Engineer: A glutamate sits on a helix in the middle of this site, offering a binder both a charge and hydrogen bonds. It belongs to a bacterial phosphotyrosine protein phosphatase I domain-containing protein.

The target sequence is: MKKILFVCSQNRLRSPTAEQVVASRPDLEVDSAGTNNEAENPLTSELVRWADVIVVMEKIHRRKVQQRFRSSLNGKRLNCLDIPDDYAFMVLALITPRHARLDRHLPIS

The starting nanobody is: QVQLVESGGGLVQAEGSLRLSCLVSGDISNYIYMGWYRQAPGKQREFVARITSGGTTAYADSVRGRFTISKDNSKKTLYLQMGSLQPEDTAVYYCRLRDEYNYWGQGTQVTVSS

In silico complex, binder last:
Amino acid sequence: MKKILFVCSQNRLRSPTAEQVVASRPDLEVDSAGTNNEAENPLTSELVRWADVIVVMEKIHRRKVQQRFRSSLNGKRLNCLDIPDDYAFMVLALITPRHARLDRHLPIS
Amino acid sequence: QVQLVESGGGLVQAEGSLRLSCLVSGDISNYIYMGWYRQAPGKQREFVARITSGGTTAYADSVRGRFTISKDNSKKTLYLQMGSLQPEDTAVYYCRLRDEYNYWGQGTQVTVSS
Repeated sequence: MKKILFVCSQNRLRSPTAEQVVASRPDLEVDSAGTNNEAENPLTSELVRWADVIVVMEKIHRRKVQQRFRSSLNGKRLNCLDIPDDYAFMVLALITPRHARLDRHLPIS
Repeated sequence: QVQLVESGGGLVQAEGSLRLSCLVSGDISNYIYMGWYRQAPGKQREFVARITSGGTTAYADSVRGRFTISKDNSKKTLYLQMGSLQPEDTAVYYCRLRDEYNYWGQGTQVTVSS
């Protein structure tokens, strides 16, 4: 089972769409974390080491992850969607097969 | 605020069965999934099983066919029925509820003797 970590400023996985996406990918273990100090699920070195693939929303998130977690990132796939962070609650909807940008960053099952 | 309390752990012989329970307190009207994770000594916490709020299940390959996750929303309780237990299933088992926040229980010890 591949482990996918989505990274944004705040961790927003609340939508009914997120439930549907998780239900449609039983082959993936999915989690999310935020880079802000007050994030609901803060990004940690443990989460970075847990992940097989890290998907960030914006280039600022990629830079924060690379700067803070460099030693934990060795051998990890780190992809940037380049999508505004205020759409973070839609992040799980973007792992469906029909979204071409996200599909290139997820393992084929 | 959501709180999770696991129970049902213990010592069982190989090939035996156990049923874990996780009582959830607080508001569960809007969660994505609940699940079970486990951590053996010296290992990272690993995924065991999850059930979405809509009832769709997923299992780790190591437990598929032996373990069954279920829930009872009226009792605010998550279950893990564990069958055909082996010594490698020995771990602390944690209940998780995922909504916008990430809630964990304190864990319950499962020990499988040979």

How do they meet?

Analyst: That glutamate is the target's E19, reached by the nanobody's CDR1 and CDR2. CDR3 meets the target's strand residues D31 and S32 and nearby loops. Numbering runs sequentially along each chain. All structures and outcomes here are predictions, with no binding measured.

Engineer: The first mutant has R98D and N102A in CDR3. R98 forms a salt bridge with target D31, hydrogen-bonds to N11 and S32, and touches L13. N102 rests on target N41. What happens?

Analyst: Predicted binding is weaker, and no reliable pose emerges. Placing a negative charge near D31 is a plausible cause, though the two substitutions are not separated.

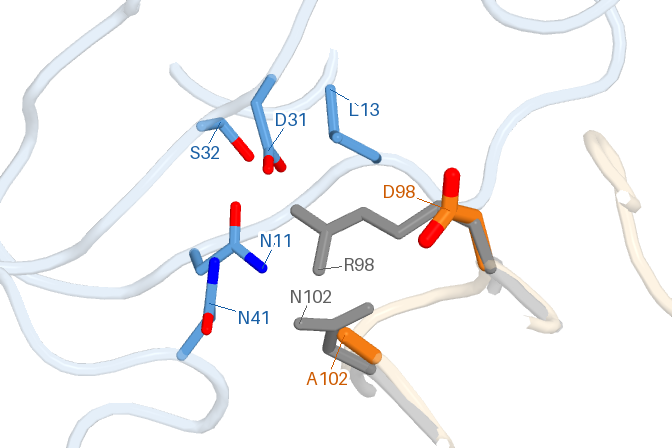
R98D and N102A overlaid on the earlier pose near target N11, D31, S32 and N41, with old side chains gray, new ones orange and target residues blue. In every panel, a dashed line is a polar contact in that particular model; a bond that most other predictions lack is treated as absent in the text.

Engineer: What about R50V, T57F and A58D in CDR2? R50 hydrogen-bonds to the target backbone at V22, R25 and L28. A58 lies against target P26, which T57 only grazes.

Analyst: The calculation disfavors this mutant and cannot place it confidently. Arginine can donate hydrogen bonds to several backbone carbonyls where a helix ends. Valine's side chain cannot, which may contribute.

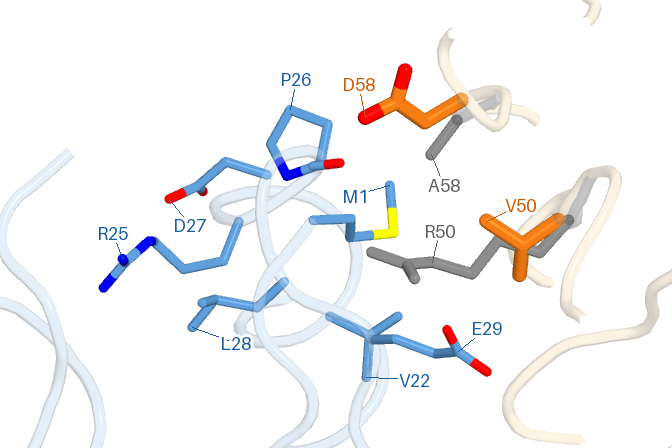
R50V and A58D overlaid on the earlier pose near target V22, R25, P26 and L28.

Engineer: Take T52S, Y59W and R96K. T52 hydrogen-bonds to target E19 and touches V22 and A23, Y59 brushes M1, and R96 pairs with D31.

Analyst: It is a poorer predicted binder, with an uncertain pose. Serine keeps the hydroxyl and lysine the charge, so shape may matter, but no single culprit can be named.

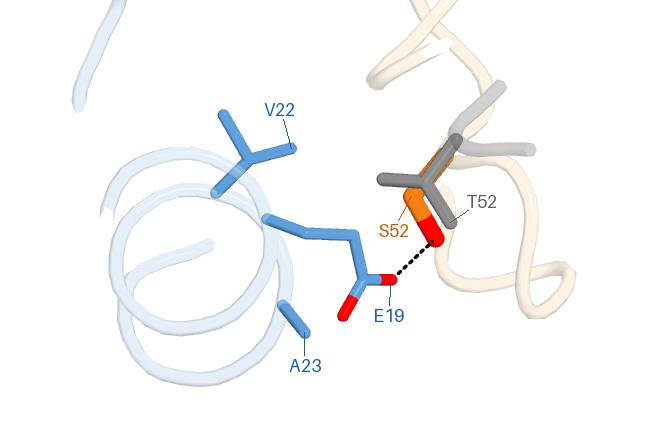
T52S beside target E19, V22 and A23.

Engineer: And T56V, Y59F and Y101G? T56 sits on target A23, Y59 brushes M1, and Y101 lies against E40.

Analyst: The modelled interface improves, and all three carry forward. V56 and F59 keep the same contacts, G101 hardly reaches E40, and R50 loses its bond to target V22. Valine may suit the nonpolar A23, but the contacts do not clearly explain the gain.

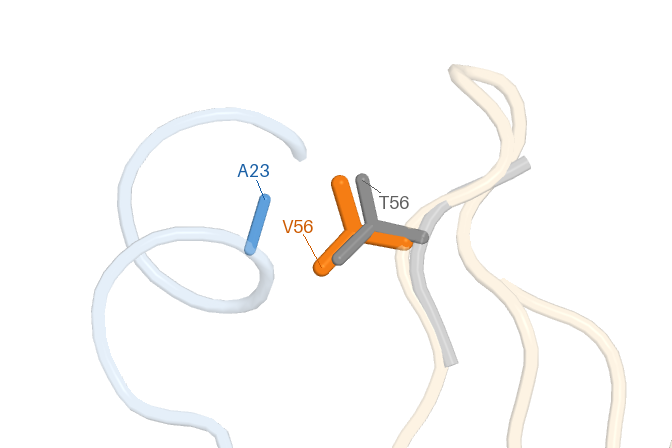
T56V beside target A23.

Engineer: Next come D99S and N102H. D99 has no lasting target contact, while N102 now hydrogen-bonds to target N41.

Analyst: Predicted binding is stronger, making this the best design so far. H102 rests on N41 and hydrogen-bonds to target N11, while S99 stays free. The pose shifts: binder I32 moves onto P16 and Q20, Y33 hydrogen-bonds to E19, and R98 pairs with E19. Histidine's reach could help, as could shedding a negative charge near an acidic surface.

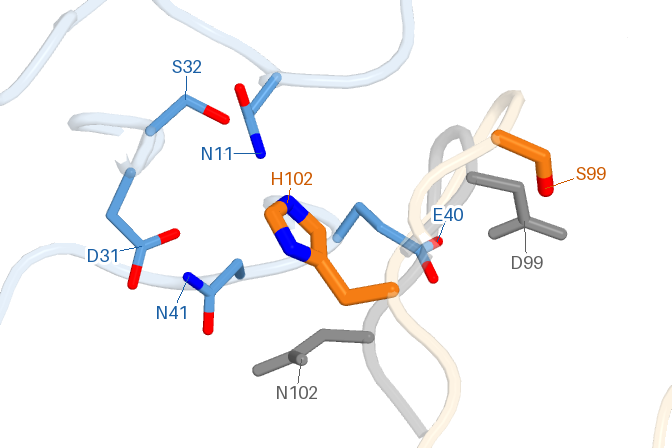
N102H and D99S near target N11, D31, E40 and N41.

Engineer: How do I32P, A58M and G101Y fare? I32 touches target P16 and Q20, A58 touches P26, and G101 skims E40.

Analyst: They are predicted to impair binding severely, leaving no dependable pose. Proline may distort CDR1, or methionine may crowd P26.

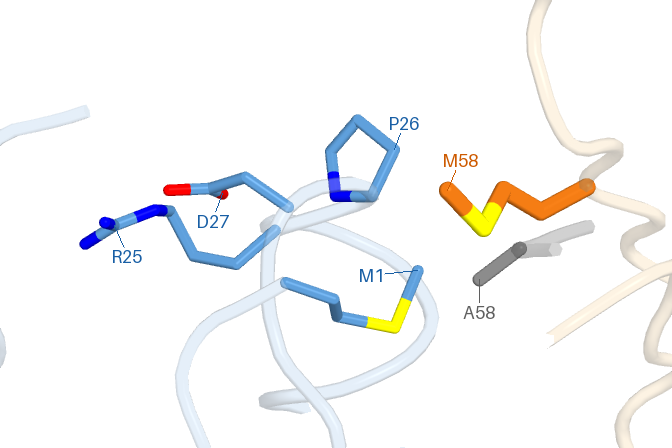
A58M near target R25, P26 and D27.

Engineer: Consider Y33I with R50Q. Y33 bonds to target E19 and lies against it and A23. R50 now bonds to the backbone of A23, R25 and L28.

Analyst: This is a much poorer predicted binder, with no settled placement. Isoleucine lacks the hydroxyl, and glutamine is shorter than arginine and uncharged, so two polar anchors are probably compromised.

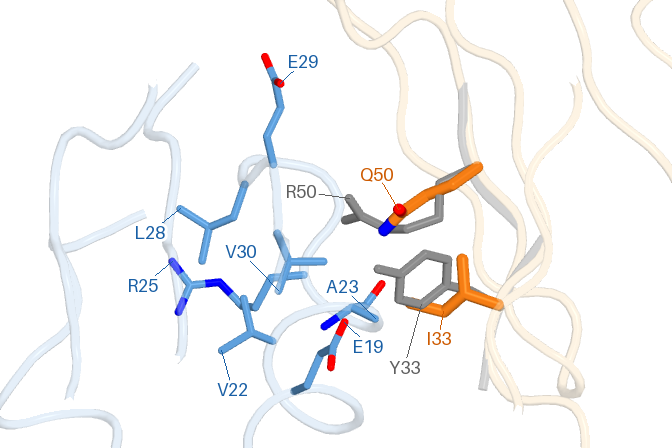
Y33I and R50Q overlaid on the earlier pose near target E19, A23, R25 and L28.

Engineer: What of R50W and R96F, replacing that backbone-binding arginine and the one paired with target D31?

Analyst: The calculation strongly disfavors them and finds no trustworthy pose. Aromatic rings cannot form the salt bridge and seem unlikely to reproduce the backbone bonds.

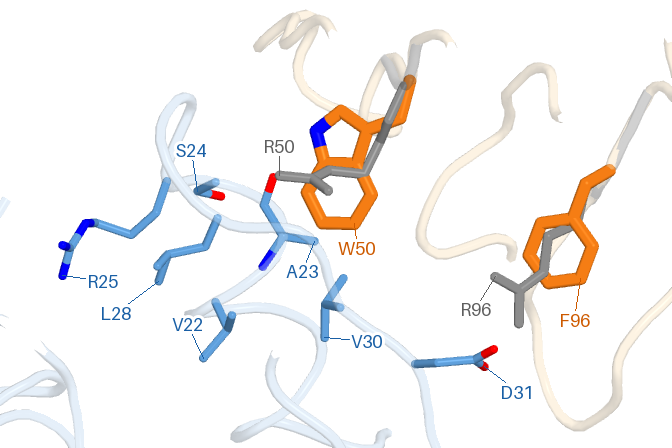
R50W and R96F overlaid on the earlier pose near target A23, R25, L28 and D31.

Engineer: Then R50S and R98K? R50 holds the same backbone, while R98 pairs with target E19 and hydrogen-bonds to S32.

Analyst: Predicted binding is far weaker, and the pose is unresolved. Serine is probably too short to span those carbonyls, and lysine may bridge two partners less readily than arginine.

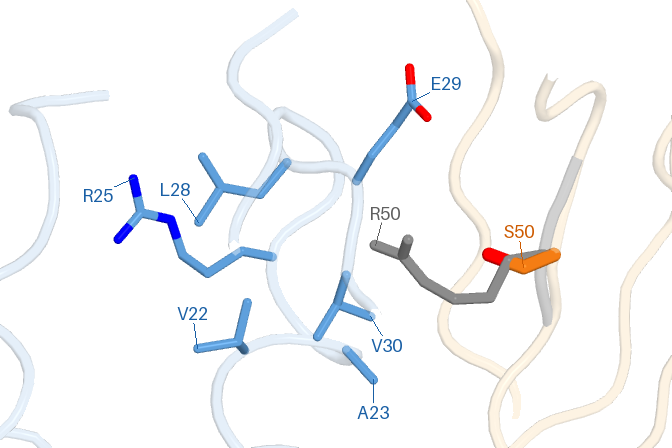
R50S overlaid on the earlier pose near target A23, R25 and L28.

Engineer: What does Y33L do alone, given the tyrosine's hydrogen bond to target E19 and its contact with E19 and A23?

Analyst: The modelled interface deteriorates sharply. L33 makes only glancing contact with either residue. Here the loss belongs to one position, which apparently needs tyrosine's reach and hydroxyl together.

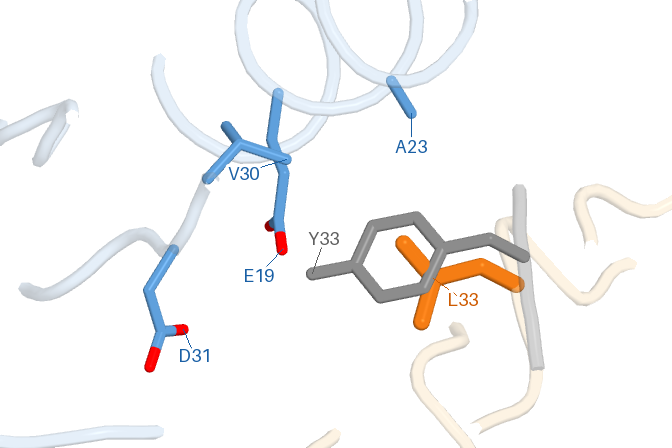
Y33L beside target E19 and A23.

Engineer: How about G54E, E100Y and G101Y? Neither G54 nor E100 touches the target consistently, and G101 skims E40.

Analyst: Predicted binding is essentially unchanged, so none is kept. Y100 settles on target R12 and L13, Y101 rests on E40, and E54 finds no steady partner. The added contacts may be worth little, or be offset by another substitution.

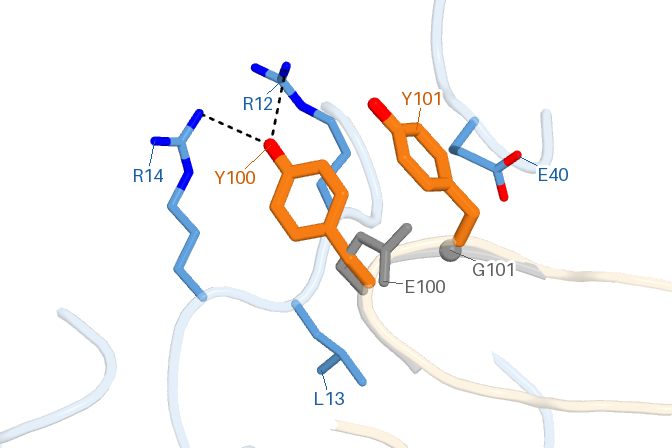
E100Y and G101Y near target R12, L13 and E40.

Engineer: And E100W by itself, at that same unengaged CDR3 position?

Analyst: It is predicted to improve binding greatly and joins the best design so far. W100 lies against P16 and T17 on the target helix. Its broad indole likely buries surface there that the glutamate left uncovered.

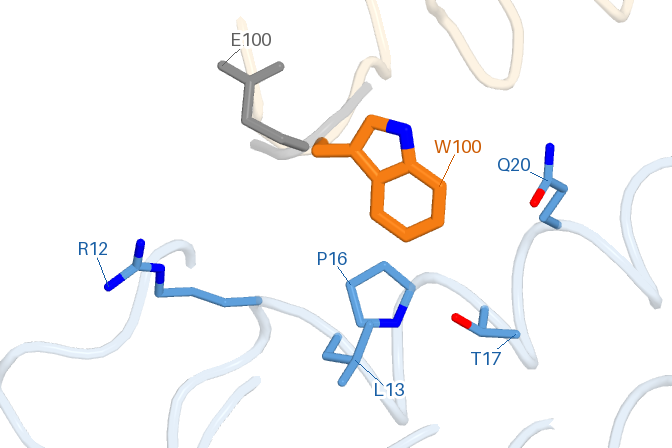
E100W near target P16, T17 and Q20.

Engineer: Take V56Y, F59Y and R96P. V56 now touches target S24, F59 brushes M1 and P26, and R96 pairs with D31.

Analyst: This mutant is heavily disfavored by the calculation. Both tyrosines keep the old contacts, but P96 loses D31. Binder W100 also leaves P16 and T17, and H102 loses its bond to N11. That pattern suggests proline disturbs CDR3, though it is not tested alone.

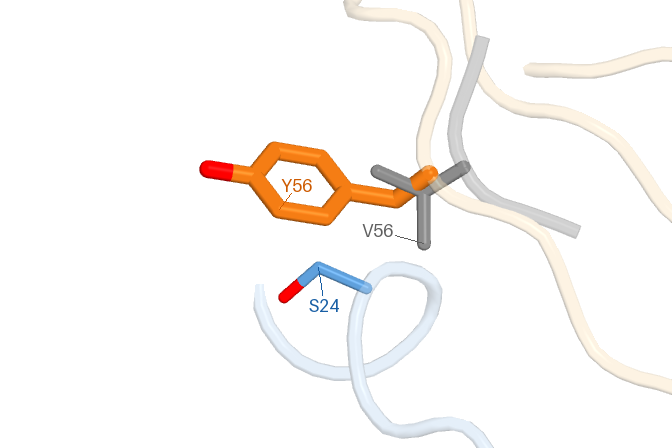
V56Y beside target S24.

Engineer: What about I32Y, R50F and A58G? I32 touches target Q20, R50 holds the backbone of A23, R25 and L28, and A58 touches P26.

Analyst: Predicted binding weakens drastically, and no pose is convincing. Phenylalanine's ring offers no hydrogen bonds. Every R50 replacement so far loses the pose, although always alongside other substitutions.

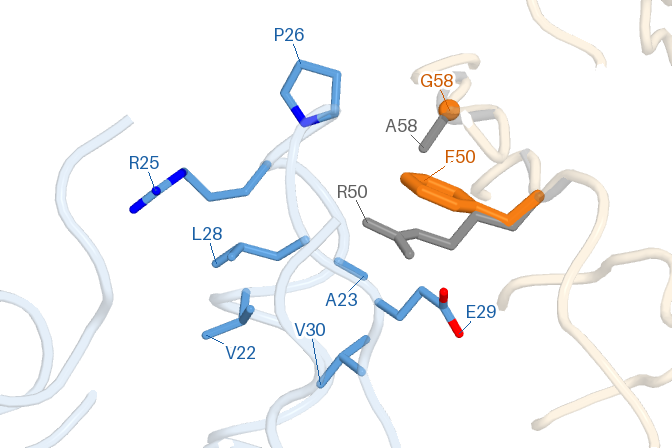
R50F and A58G overlaid on the earlier pose near target A23, R25, P26 and L28.

Engineer: And I32V, Y33H and F59Q? I32 touches target Q20, and F59 brushes M1 and P26. Y33 now bonds to the backbone of V30 as well as to E19, and lies on A23.

Analyst: The result is a far poorer predicted binder. V32 touches E19 and Q20, Q59 brushes only M1, and binder R98 gains contact with P16. H33 keeps the E19 bond but loses A23 and V30, suggesting that this bond alone cannot stand in for tyrosine.

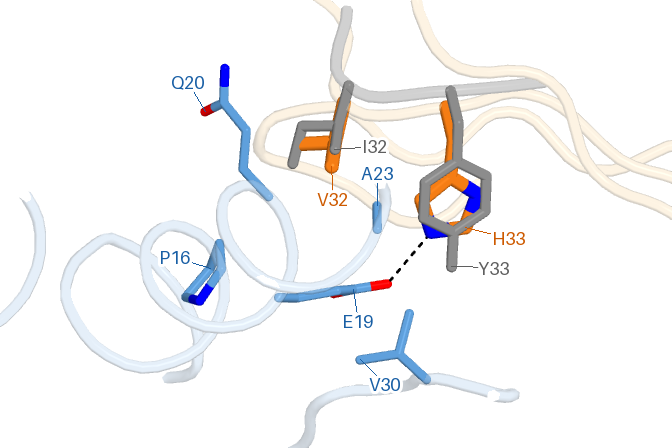
Y33H and I32V near target E19, Q20, A23 and V30.

Engineer: What happens with Y33I, T52P and W100I? Y33 has those same partners, T52 touches target A23, and W100 covers P16 and T17.

Analyst: The modelled interface deteriorates badly. P52 still touches A23, and I33 touches E19 and A23 without either hydrogen bond. I100 lies against R12 and E40 instead of the helix. Both lost aromatics probably matter, given their single substitutions.

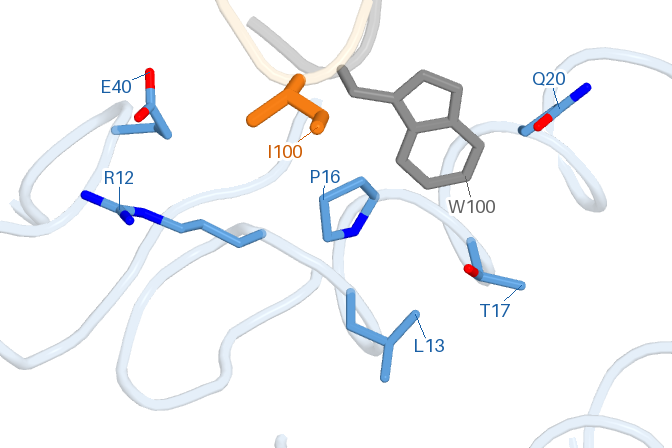
W100I near target R12, P16, T17 and E40.

Engineer: Which design is best overall?

Analyst: The one carrying T56V, Y59F, D99S, E100W, Y101G and N102H. It is a far better predicted binder than the start, with a confidently modelled interface.

Its sequence is: QVQLVESGGGLVQAEGSLRLSCLVSGDISNYIYMGWYRQAPGKQREFVARITSGGVTAFADSVRGRFTISKDNSKKTLYLQMGSLQPEDTAVYYCRLRSWGHYWGQGTQVTVSS

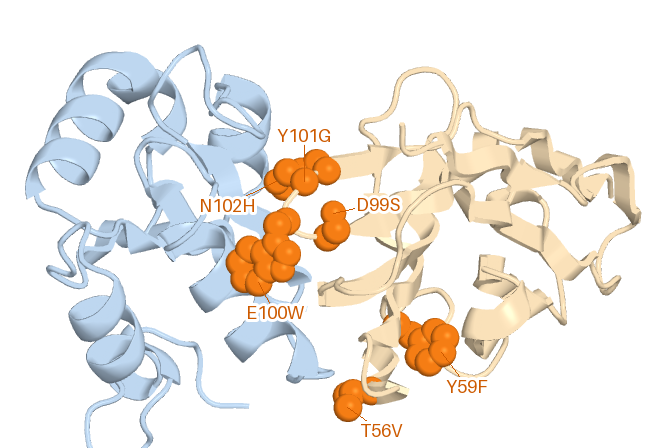
The final complex, with the target pale blue, the binder pale orange and side chains that differ from the start as orange spheres.

Engineer: So what does this target want from a binder?

Analyst: The predictions favor tyrosine at binder position 33, reaching target E19, A23 and the V30 backbone, and tryptophan at 100, covering P16 and T17. Single substitutions support both.

Combined substitutions point to three binder arginines: R50 for the backbone at A23, R25 and L28, R96 for D31, and R98 for E19 and S32. Around them, the favored design has H102 bonding to target N11, and compact V56 and A58 against S24 and P26.

The predictions argue against shortening Y33, replacing those arginines even with lysine, or putting proline at 32, 52 or 96, though the arginine and proline substitutions never appear alone. Extra contact is not enough in itself: at position 100, the clear predicted gain comes with a large ring on the target helix.